# Designing a minibinder for a VapC9 PIN-like domain

The target is a VapC9 PIN-like domain-containing protein from Thermoproteota.

Target sequence: MGCSTRLRRVIFDTSMLMLLYDGVDVFGQVEELLDAKPECIVPRPVVDELQRLASSGQSLRQRRAARLALHAIELRGCKIVETTDVSADDAILELALSDPVAIVATADGELRRRLREKGLPNIYYRRSRHGLMLEG

Starting binder sequence: QKKKKDFSKFRSEMFSKFFKYYQKMMRKLEQAAENGGPDEYEKAFDEFEEQFFREFARRAKRKKKRKKD

Co-folded model of the target and the binder:
């Protein structure tokens, strides 16, 4: 049963995209959760953050995860969207509040809390299941 | 519209193949590094990733060109 057939866009944050390095195919799992192939949206500030992590991340793992995420954005053909906010979290909220058919995918507990406070649905990561879950 | 939808489906399928191949190669590199140490693993990983994206970009251009024909 497709619980989100009207959700046509998924907004990915940095934390979700970096899960690719951990072996989580976030794009494929989103498609399974939504029983659809939604448009992949990445705000410009998220790309900027990934670029900073790829070049200046404190650990090799962090740099590699960010580099894989940047390559994945390009290969998957994600749409990079400009935002008024330059903060990655605020940019995601800006887009989610303005787009009724979008859902945010994040592995960040704080961003997830902010989404819940505004009554917005989200896709999150459950470590115990090594996979994505839908809330809202 | 039909061509736009077909290209998006192609991108999704191409990424799935990329991700599976990437995971397979990461596993092979980790196994090879067990005897060579972390520096050798890091060099092999960087070389693989660079070659892989170069080759994958070439494949994407070739398939796009063939579809137009």

All structures and binding effects described here are inferred by computation, not observed in experiments.

Step 1. For this binder, Y21→M is predicted to be binding-neutral. The edit replaces an aromatic ring in the binder's first helix with a flexible, nonpolar chain. Neither version has a reliable placement on the target, so there are no contacts to compare. The starting sequence remains the best design so far.

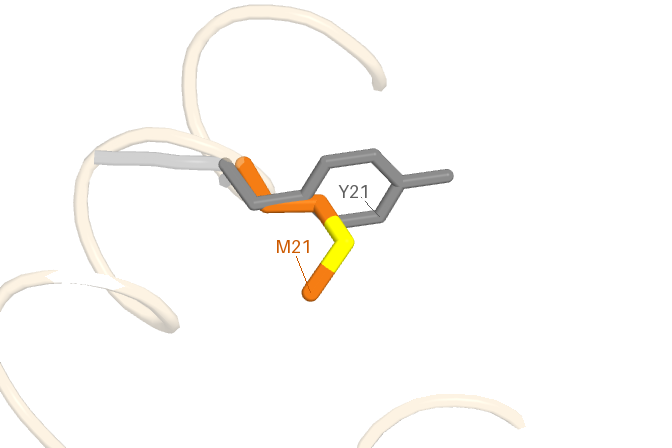
Close-up of binder Y21→M, with the old side chain gray and the new one orange; target residues are blue in these views, but none is near enough to appear here. These views use one predicted model apiece and draw its polar contacts as dashes; the discussion ignores those that don't recur across predictions.

Step 2. The model's verdict on F18→L, F45→I and F53→M together is impaired binding. One ring in the binder's first helix and two in its second give way to nonaromatic side chains. With no dependable pose before or after, contacts cannot explain the decline, and no single edit can be blamed. All three are dropped.

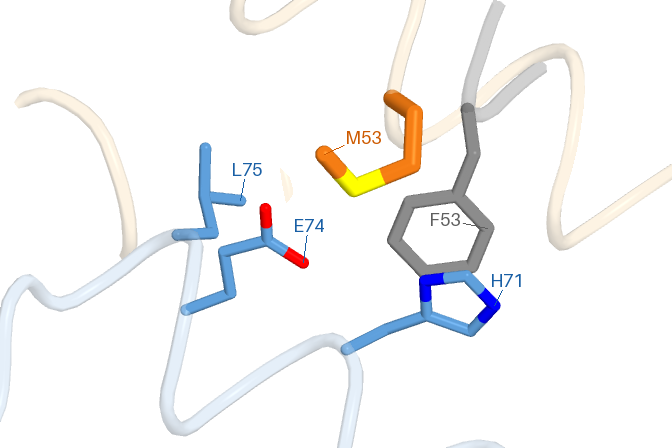
Binder F53→M, shown with target H71, E74 and L75.

Step 3. The R11→H form of the binder is expected to grip the target about as tightly as the starting design. A long, positive side chain in the first helix becomes a shorter, mostly neutral ring, but the binder's placement stays uncertain. R11 is retained.

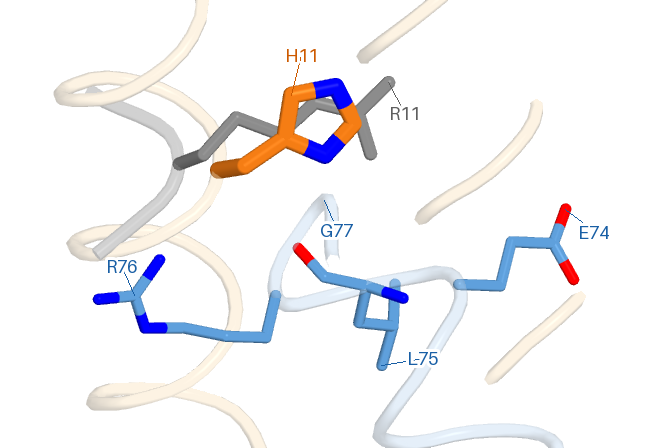
Binder R11→H, shown with target E74, L75, R76 and G77.

Step 4. With A60→I, predicted affinity is essentially unaltered. The larger isoleucine, late in the binder's second helix, makes no consistent contact with the target. Extra nonpolar surface probably offers little where it has nothing to rest against, and the edit is not kept.

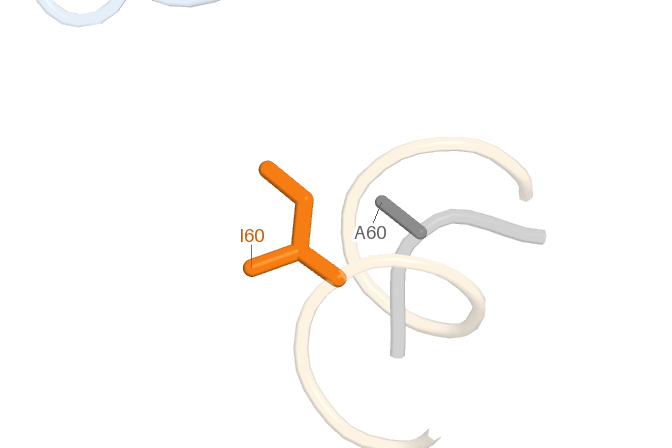
Binder A60→I, with no target residue near enough to show.

Step 5. Given E49→D, the binder is predicted to bind the target less readily. Aspartate keeps the negative charge at this second-helix position but holds it one carbon closer to the backbone. Reach may matter, although without a trustworthy pose for either version that is only a guess. E49 stays.

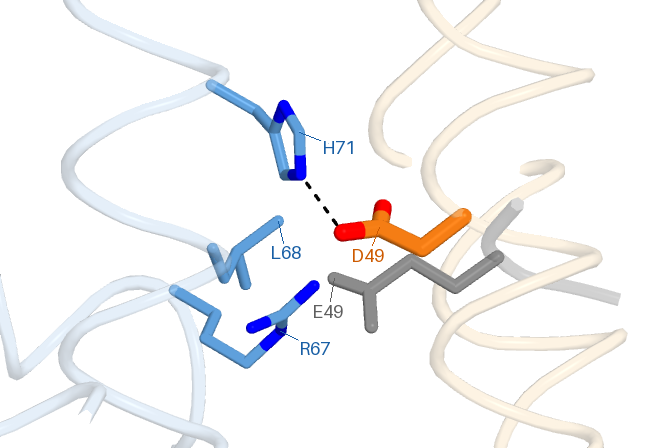
Binder E49→D, shown with target R67, L68 and H71.

Step 6. If the binder undergoes F15→Y, L29→Y and K68→D, its complex with the target is predicted to form far more readily. A well-defined pose now emerges. Binder Y15, in the first helix, lies against target D25, F27, A72 and R76 and hydrogen-bonds to D25. Tyrosine suits such a mixed pocket, offering a ring to the nonpolar surfaces and a hydroxyl to the acid. Binder Y29 and D68 have no lasting target contacts. Y15 is therefore the tempting explanation, but the edits come together and the credit cannot be divided. All three are carried forward in the best design so far.

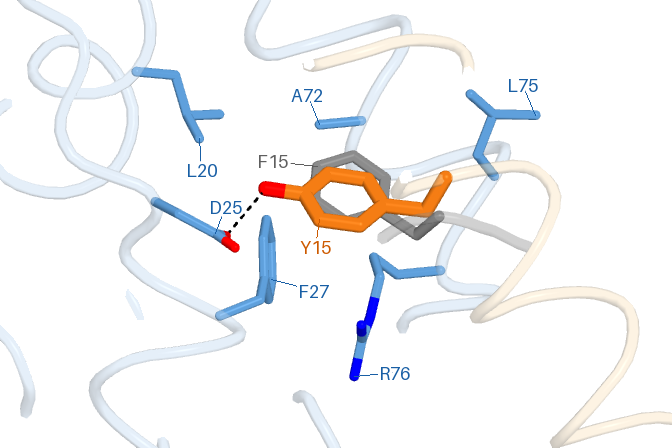
Binder F15→Y, shown with target L20, D25, F27, A72, L75 and R76.

Step 7. For this binder, combining F18→L, Y22→F and A57→R is predicted to hinder binding severely. In the first helix, L18 still meets target L68, H71 and L75. F22 keeps tyrosine's packing against target Y21 and L68 but lacks its hydrogen bond to target R64. In the second helix, R57 forms a salt bridge with target E74, where alanine had no regular partner. Meanwhile, binder F45 loses its packing against R64, and binder D46 and E49 lose their salt bridges to it. The unravelling around R64 may outweigh the new bridge, though its cause is not isolated. The set is discarded.

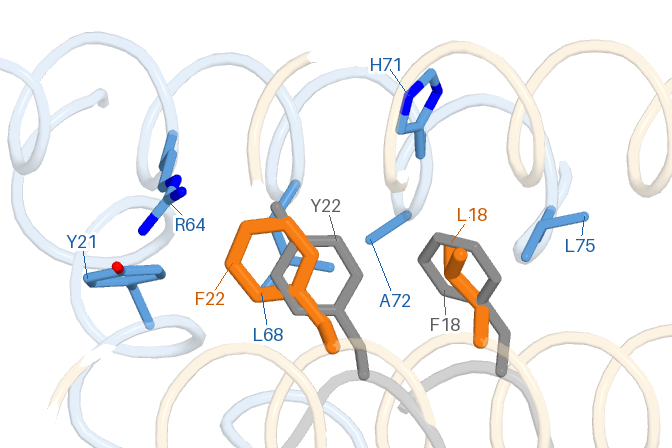
Binder F18→L and Y22→F, shown with target Y21, R64, L68, H71, A72 and L75.

Step 8. For F19→M, the model indicates roughly unaltered binding. Binder F19, in the first helix, rests on target L20 and the loop residues G23 and D25, whereas methionine reaches target L68 instead. Binder Y15 picks up target L75 but loses its packing and hydrogen bond with D25. The exchanges seem to balance, which also suggests that this hydrogen bond is not indispensable. F19 is retained.

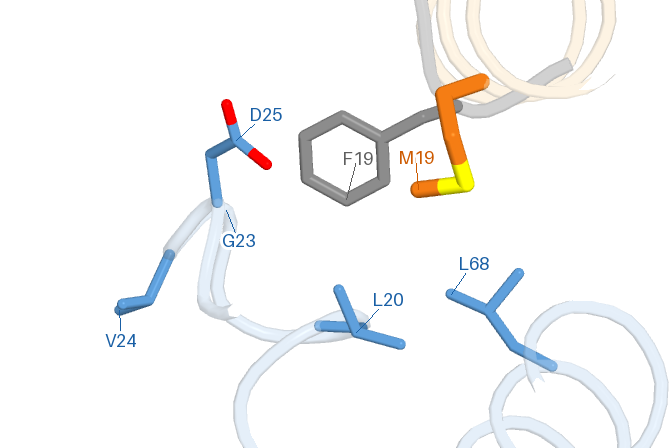
Binder F19→M, shown with target L20, G23, V24, D25 and L68.

Step 9. The F53→M form of the binder is predicted to grip the target more tightly. Methionine meets the same target residues as the ring did, H71, E74 and L75, and its flexibility may let it fit that helical surface better. Elsewhere, binder Q23 gains a hydrogen bond to the backbone of target G23, and binder E42 settles against target R64. Binder E49 gives up its salt bridge to R64 and its hydrogen bond to H71. F53→M also belonged to the unfavorable trio in step 2, so a group's result in one background need not describe each member in another. It now joins the best design so far.

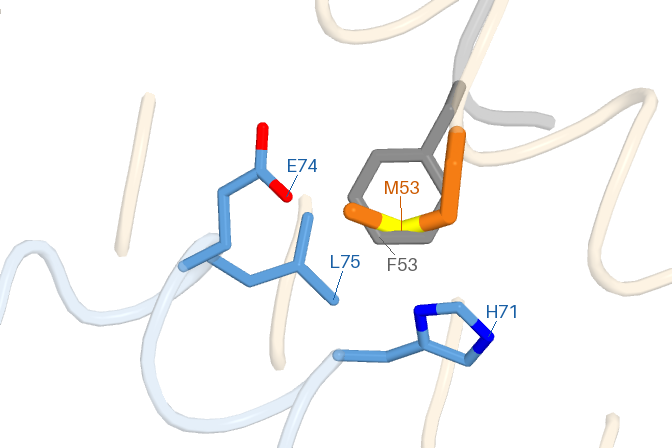
Binder F53→M, shown with target H71, E74 and L75.

Step 10. With S8→W, Y22→F and M26→D, predicted affinity is badly compromised. All three sit in the binder's first helix. Beforehand, S8 hydrogen-bonds to target K37, Y22 lies against target Y21 and L68, and M26 also touches target Y21. Afterward, no reliable pose remains. Adding bulk, removing a hydroxyl and introducing a charge could each be costly, and this step cannot separate them. None is kept.

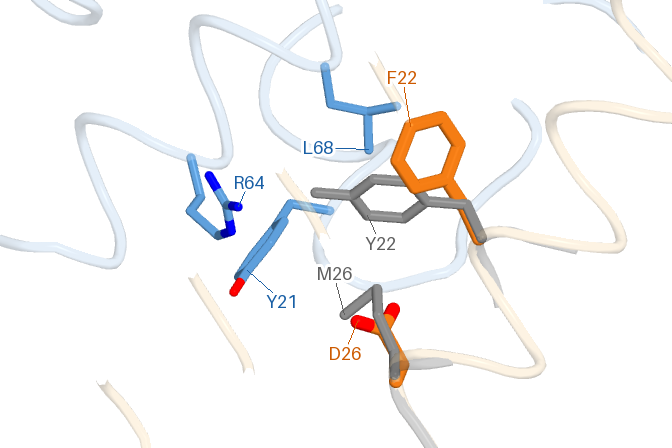
Binder Y22→F and M26→D, with the variant laid onto the earlier design's pose beside target Y21, R64 and L68.

Step 11. Given M26→D alone, the binder is expected to bind the target much less readily. Aspartate still touches target Y21 and adds a hydrogen bond to it. Binder Y22 also gains a hydrogen bond to the backbone of target R64, and binder E30 a salt bridge with target R61. These gains do not explain the decline. One possibility is that a short, charged side chain covers the target's ring poorly and pays heavily for shedding its water. M26 stays.

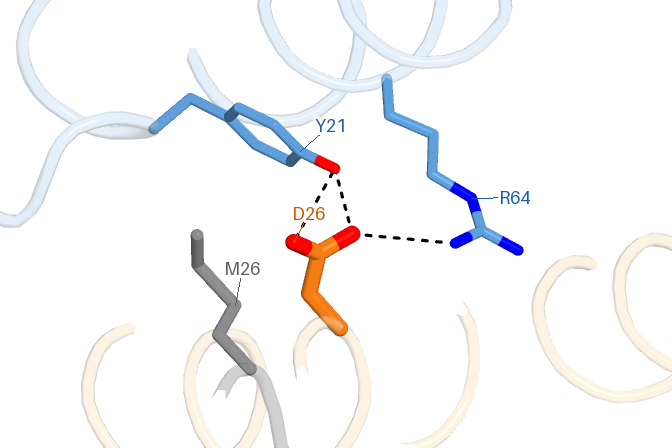
Binder M26→D, shown with target Y21 and R64.

Step 12. If the binder undergoes E34→K, the complex is predicted to form about as readily as before. Neither side chain, at the end of the first helix, engages the target consistently, which may be why a charge reversal is tolerated. Binder E42 loses its packing against target R64 at little apparent cost. The best design so far keeps E34.

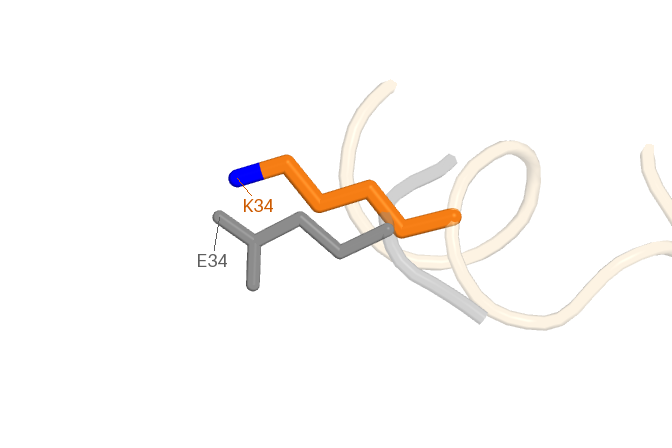
Binder E34→K, with no target residue near enough to show.

Step 13. For this binder, M25→Q is predicted to hinder binding greatly. Neither methionine nor glutamine at this first-helix position has a persistent target contact, so the interface offers no explanation. M25 might support the packing between the binder's own helices, a job that a polar amide would do less well. The edit is dropped.

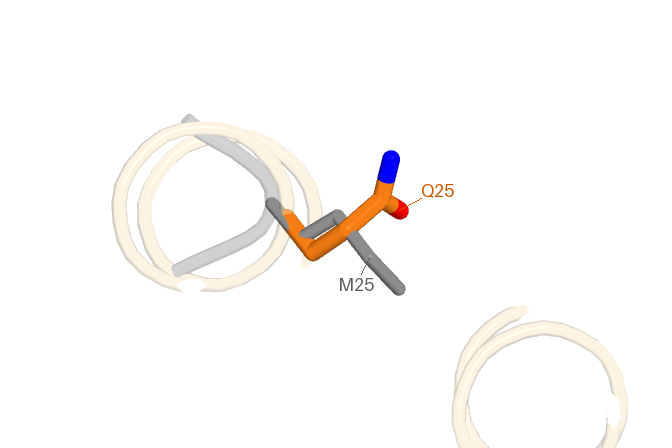
Binder M25→Q, with no target residue near enough to show.

Step 14. The model's result for Y15→D is severely impaired binding. Tyrosine spans target D25, F27, A72 and R76, but with aspartate the binder no longer has a dependable pose. The edit removes the ring and would bring a negative charge toward target D25, so lost packing and repulsion are both plausible causes. This supports the importance of position 15 without showing how much tyrosine adds over phenylalanine. Y15 stays.

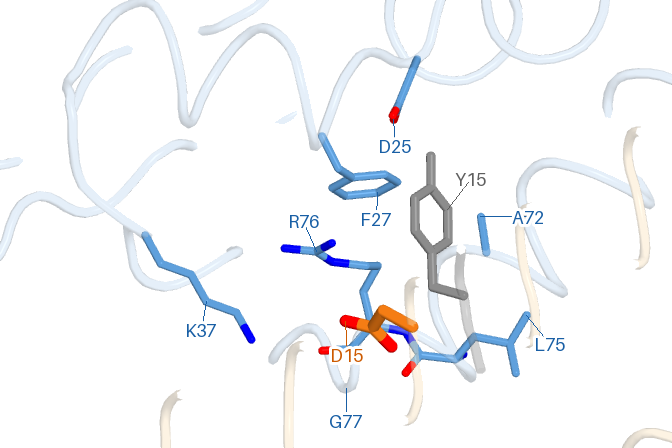
Binder Y15→D, with the variant laid onto the earlier design's pose beside target D25, F27, K37, A72, L75, R76 and G77.

Step 15. The E42→P form of the binder is predicted to grip the target far less tightly. Binder E42, early in the second helix, lies against target L60 and R64 and forms a salt bridge with R64. Proline keeps none of this, and binder F45 also comes away from R64, although binder E49 regains its hydrogen bond to target H71. Proline lacks both the charge and a backbone amide hydrogen, so it may disturb the helix as well as the pairing. It is not kept.

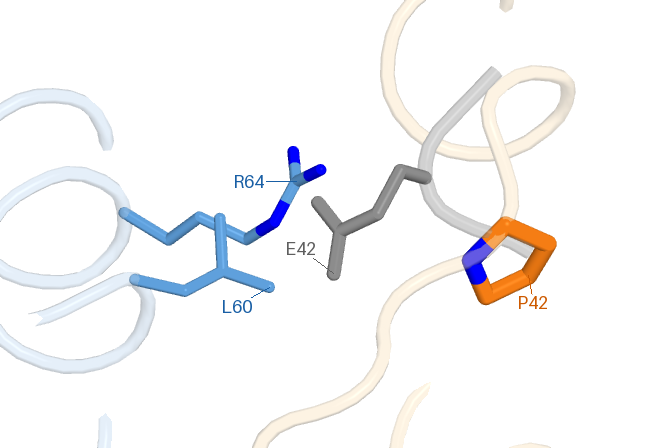
Binder E42→P, shown with target L60 and R64.

Step 16. With D46→R, predicted affinity is improved. Binder D46, in the second helix, forms a salt bridge with target R67, while arginine lies against R67 and puts two positive charges close together. That looks unfavorable until you check the neighbors: binder E42 gains a salt bridge to R67, and binder E49 recovers its hydrogen bond to target H71. Binder Q23 loses its bond to the target G23 backbone, and E42 its packing against target R64. Arginines can stack when nearby acids offset their charge, so the rearranged network may account for the gain. R46 is carried into the best design so far.

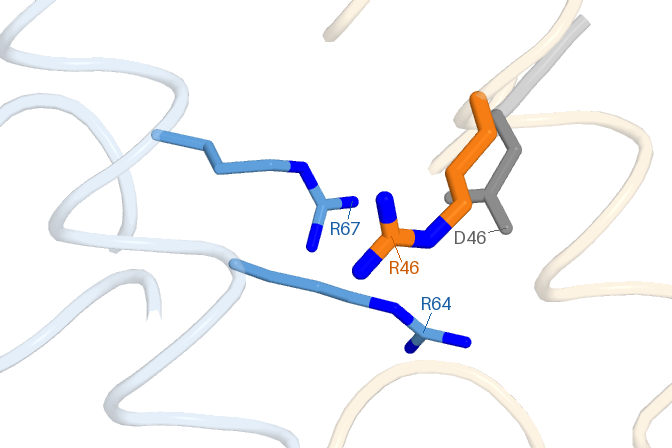
Binder D46→R, shown with target R64 and R67.

Step 17. Given M26→D, now alongside R46, the binder is predicted to bind the target much less readily. As in step 11, aspartate touches and hydrogen-bonds to target Y21, and binder Y22 gains a bond to the target R64 backbone. This time D26 also forms a salt bridge with R64. Extra polar contacts again fail to compensate, which suggests that methionine's nonpolar bulk, or its greater preference for helices, matters more. M26 is retained.

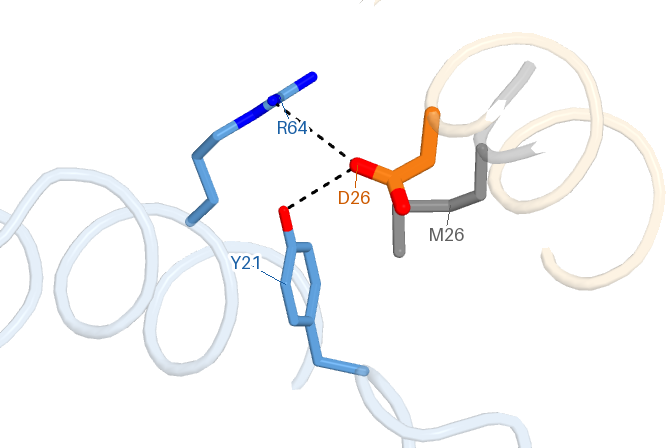
Binder M26→D, shown with target Y21 and R64.

Step 18. If the binder undergoes Y22→F alone, the complex is expected to form far less readily. Both rings lie against target Y21 and L68, and the only contact lost is between binder Y15 and target R76. The hydroxyl evidently matters to the prediction, but the contacts do not show why: the Y22 hydrogen bond to target R64 seen in some earlier designs is already absent here. Y22→F may have contributed to the declines in steps 7 and 10, and it is not kept.

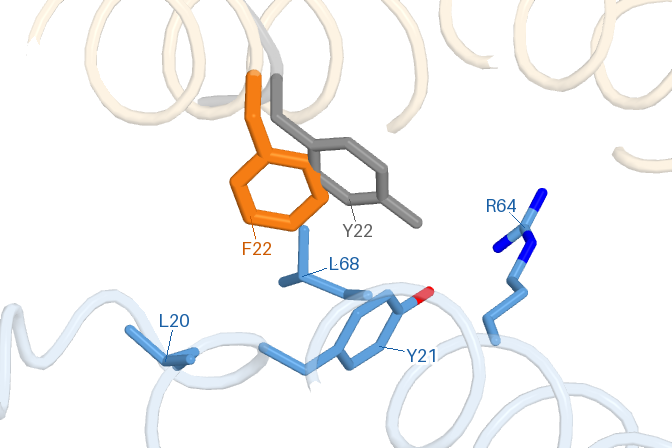
Binder Y22→F, shown with target L20, Y21, R64 and L68.

The best design overall comes from step 16 and carries F15→Y, L29→Y, D46→R, F53→M and K68→D. It has a confidently modelled interface and is predicted to bind far better than the starting design.

Final binder sequence: QKKKKDFSKFRSEMYSKFFKYYQKMMRKYEQAAENGGPDEYEKAFREFEEQFMREFARRAKRKKKRKDD

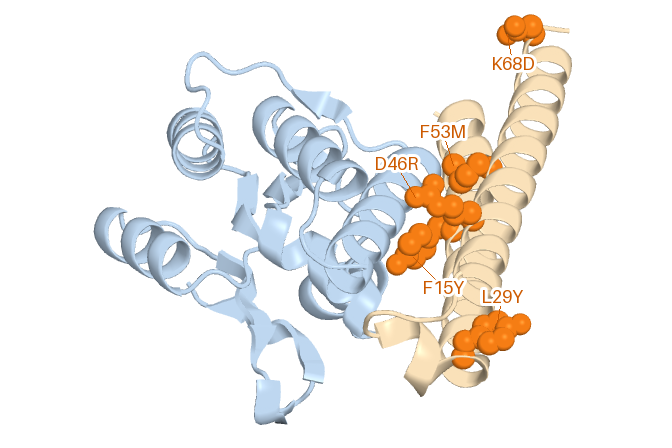
The whole final complex, with the target pale blue, the binder pale orange and side chains that differ from the start as orange spheres.

For this target, the predictions favor a largely aromatic and nonpolar face on the binder's first helix. Tyrosine at binder position 15 fills the pocket around target D25, F27, A72 and R76. Binder F18 covers target L68, H71 and L75, while position 19 accepts phenylalanine or methionine. Near target Y21, the preferred residues are tyrosine at 22 and methionine at 26. At the edge, binder S8 and S12 hydrogen-bond to target K37, and binder R11 to the backbone of target E74 and L75.

On the second helix, the predictions favor flexible methionine at 53, which surrounds target L75 together with binder F52 and F56. The target's positive patch is met by glutamates: binder E42 pairs with R64 and R67, and binder E49 with R67 and H71. Binder F45 rests on R64, and arginine at 46 is preferred to aspartate within this network. Several of these supporting positions are never edited alone, so their roles rest mainly on modelled contacts.

The predictions disfavor aspartate at binder positions 15 and 26, phenylalanine at 22, proline at 42 and, in the starting background, a shorter acid at 49. They also disfavor glutamine in place of M25, even though that position has no steady contact with the target.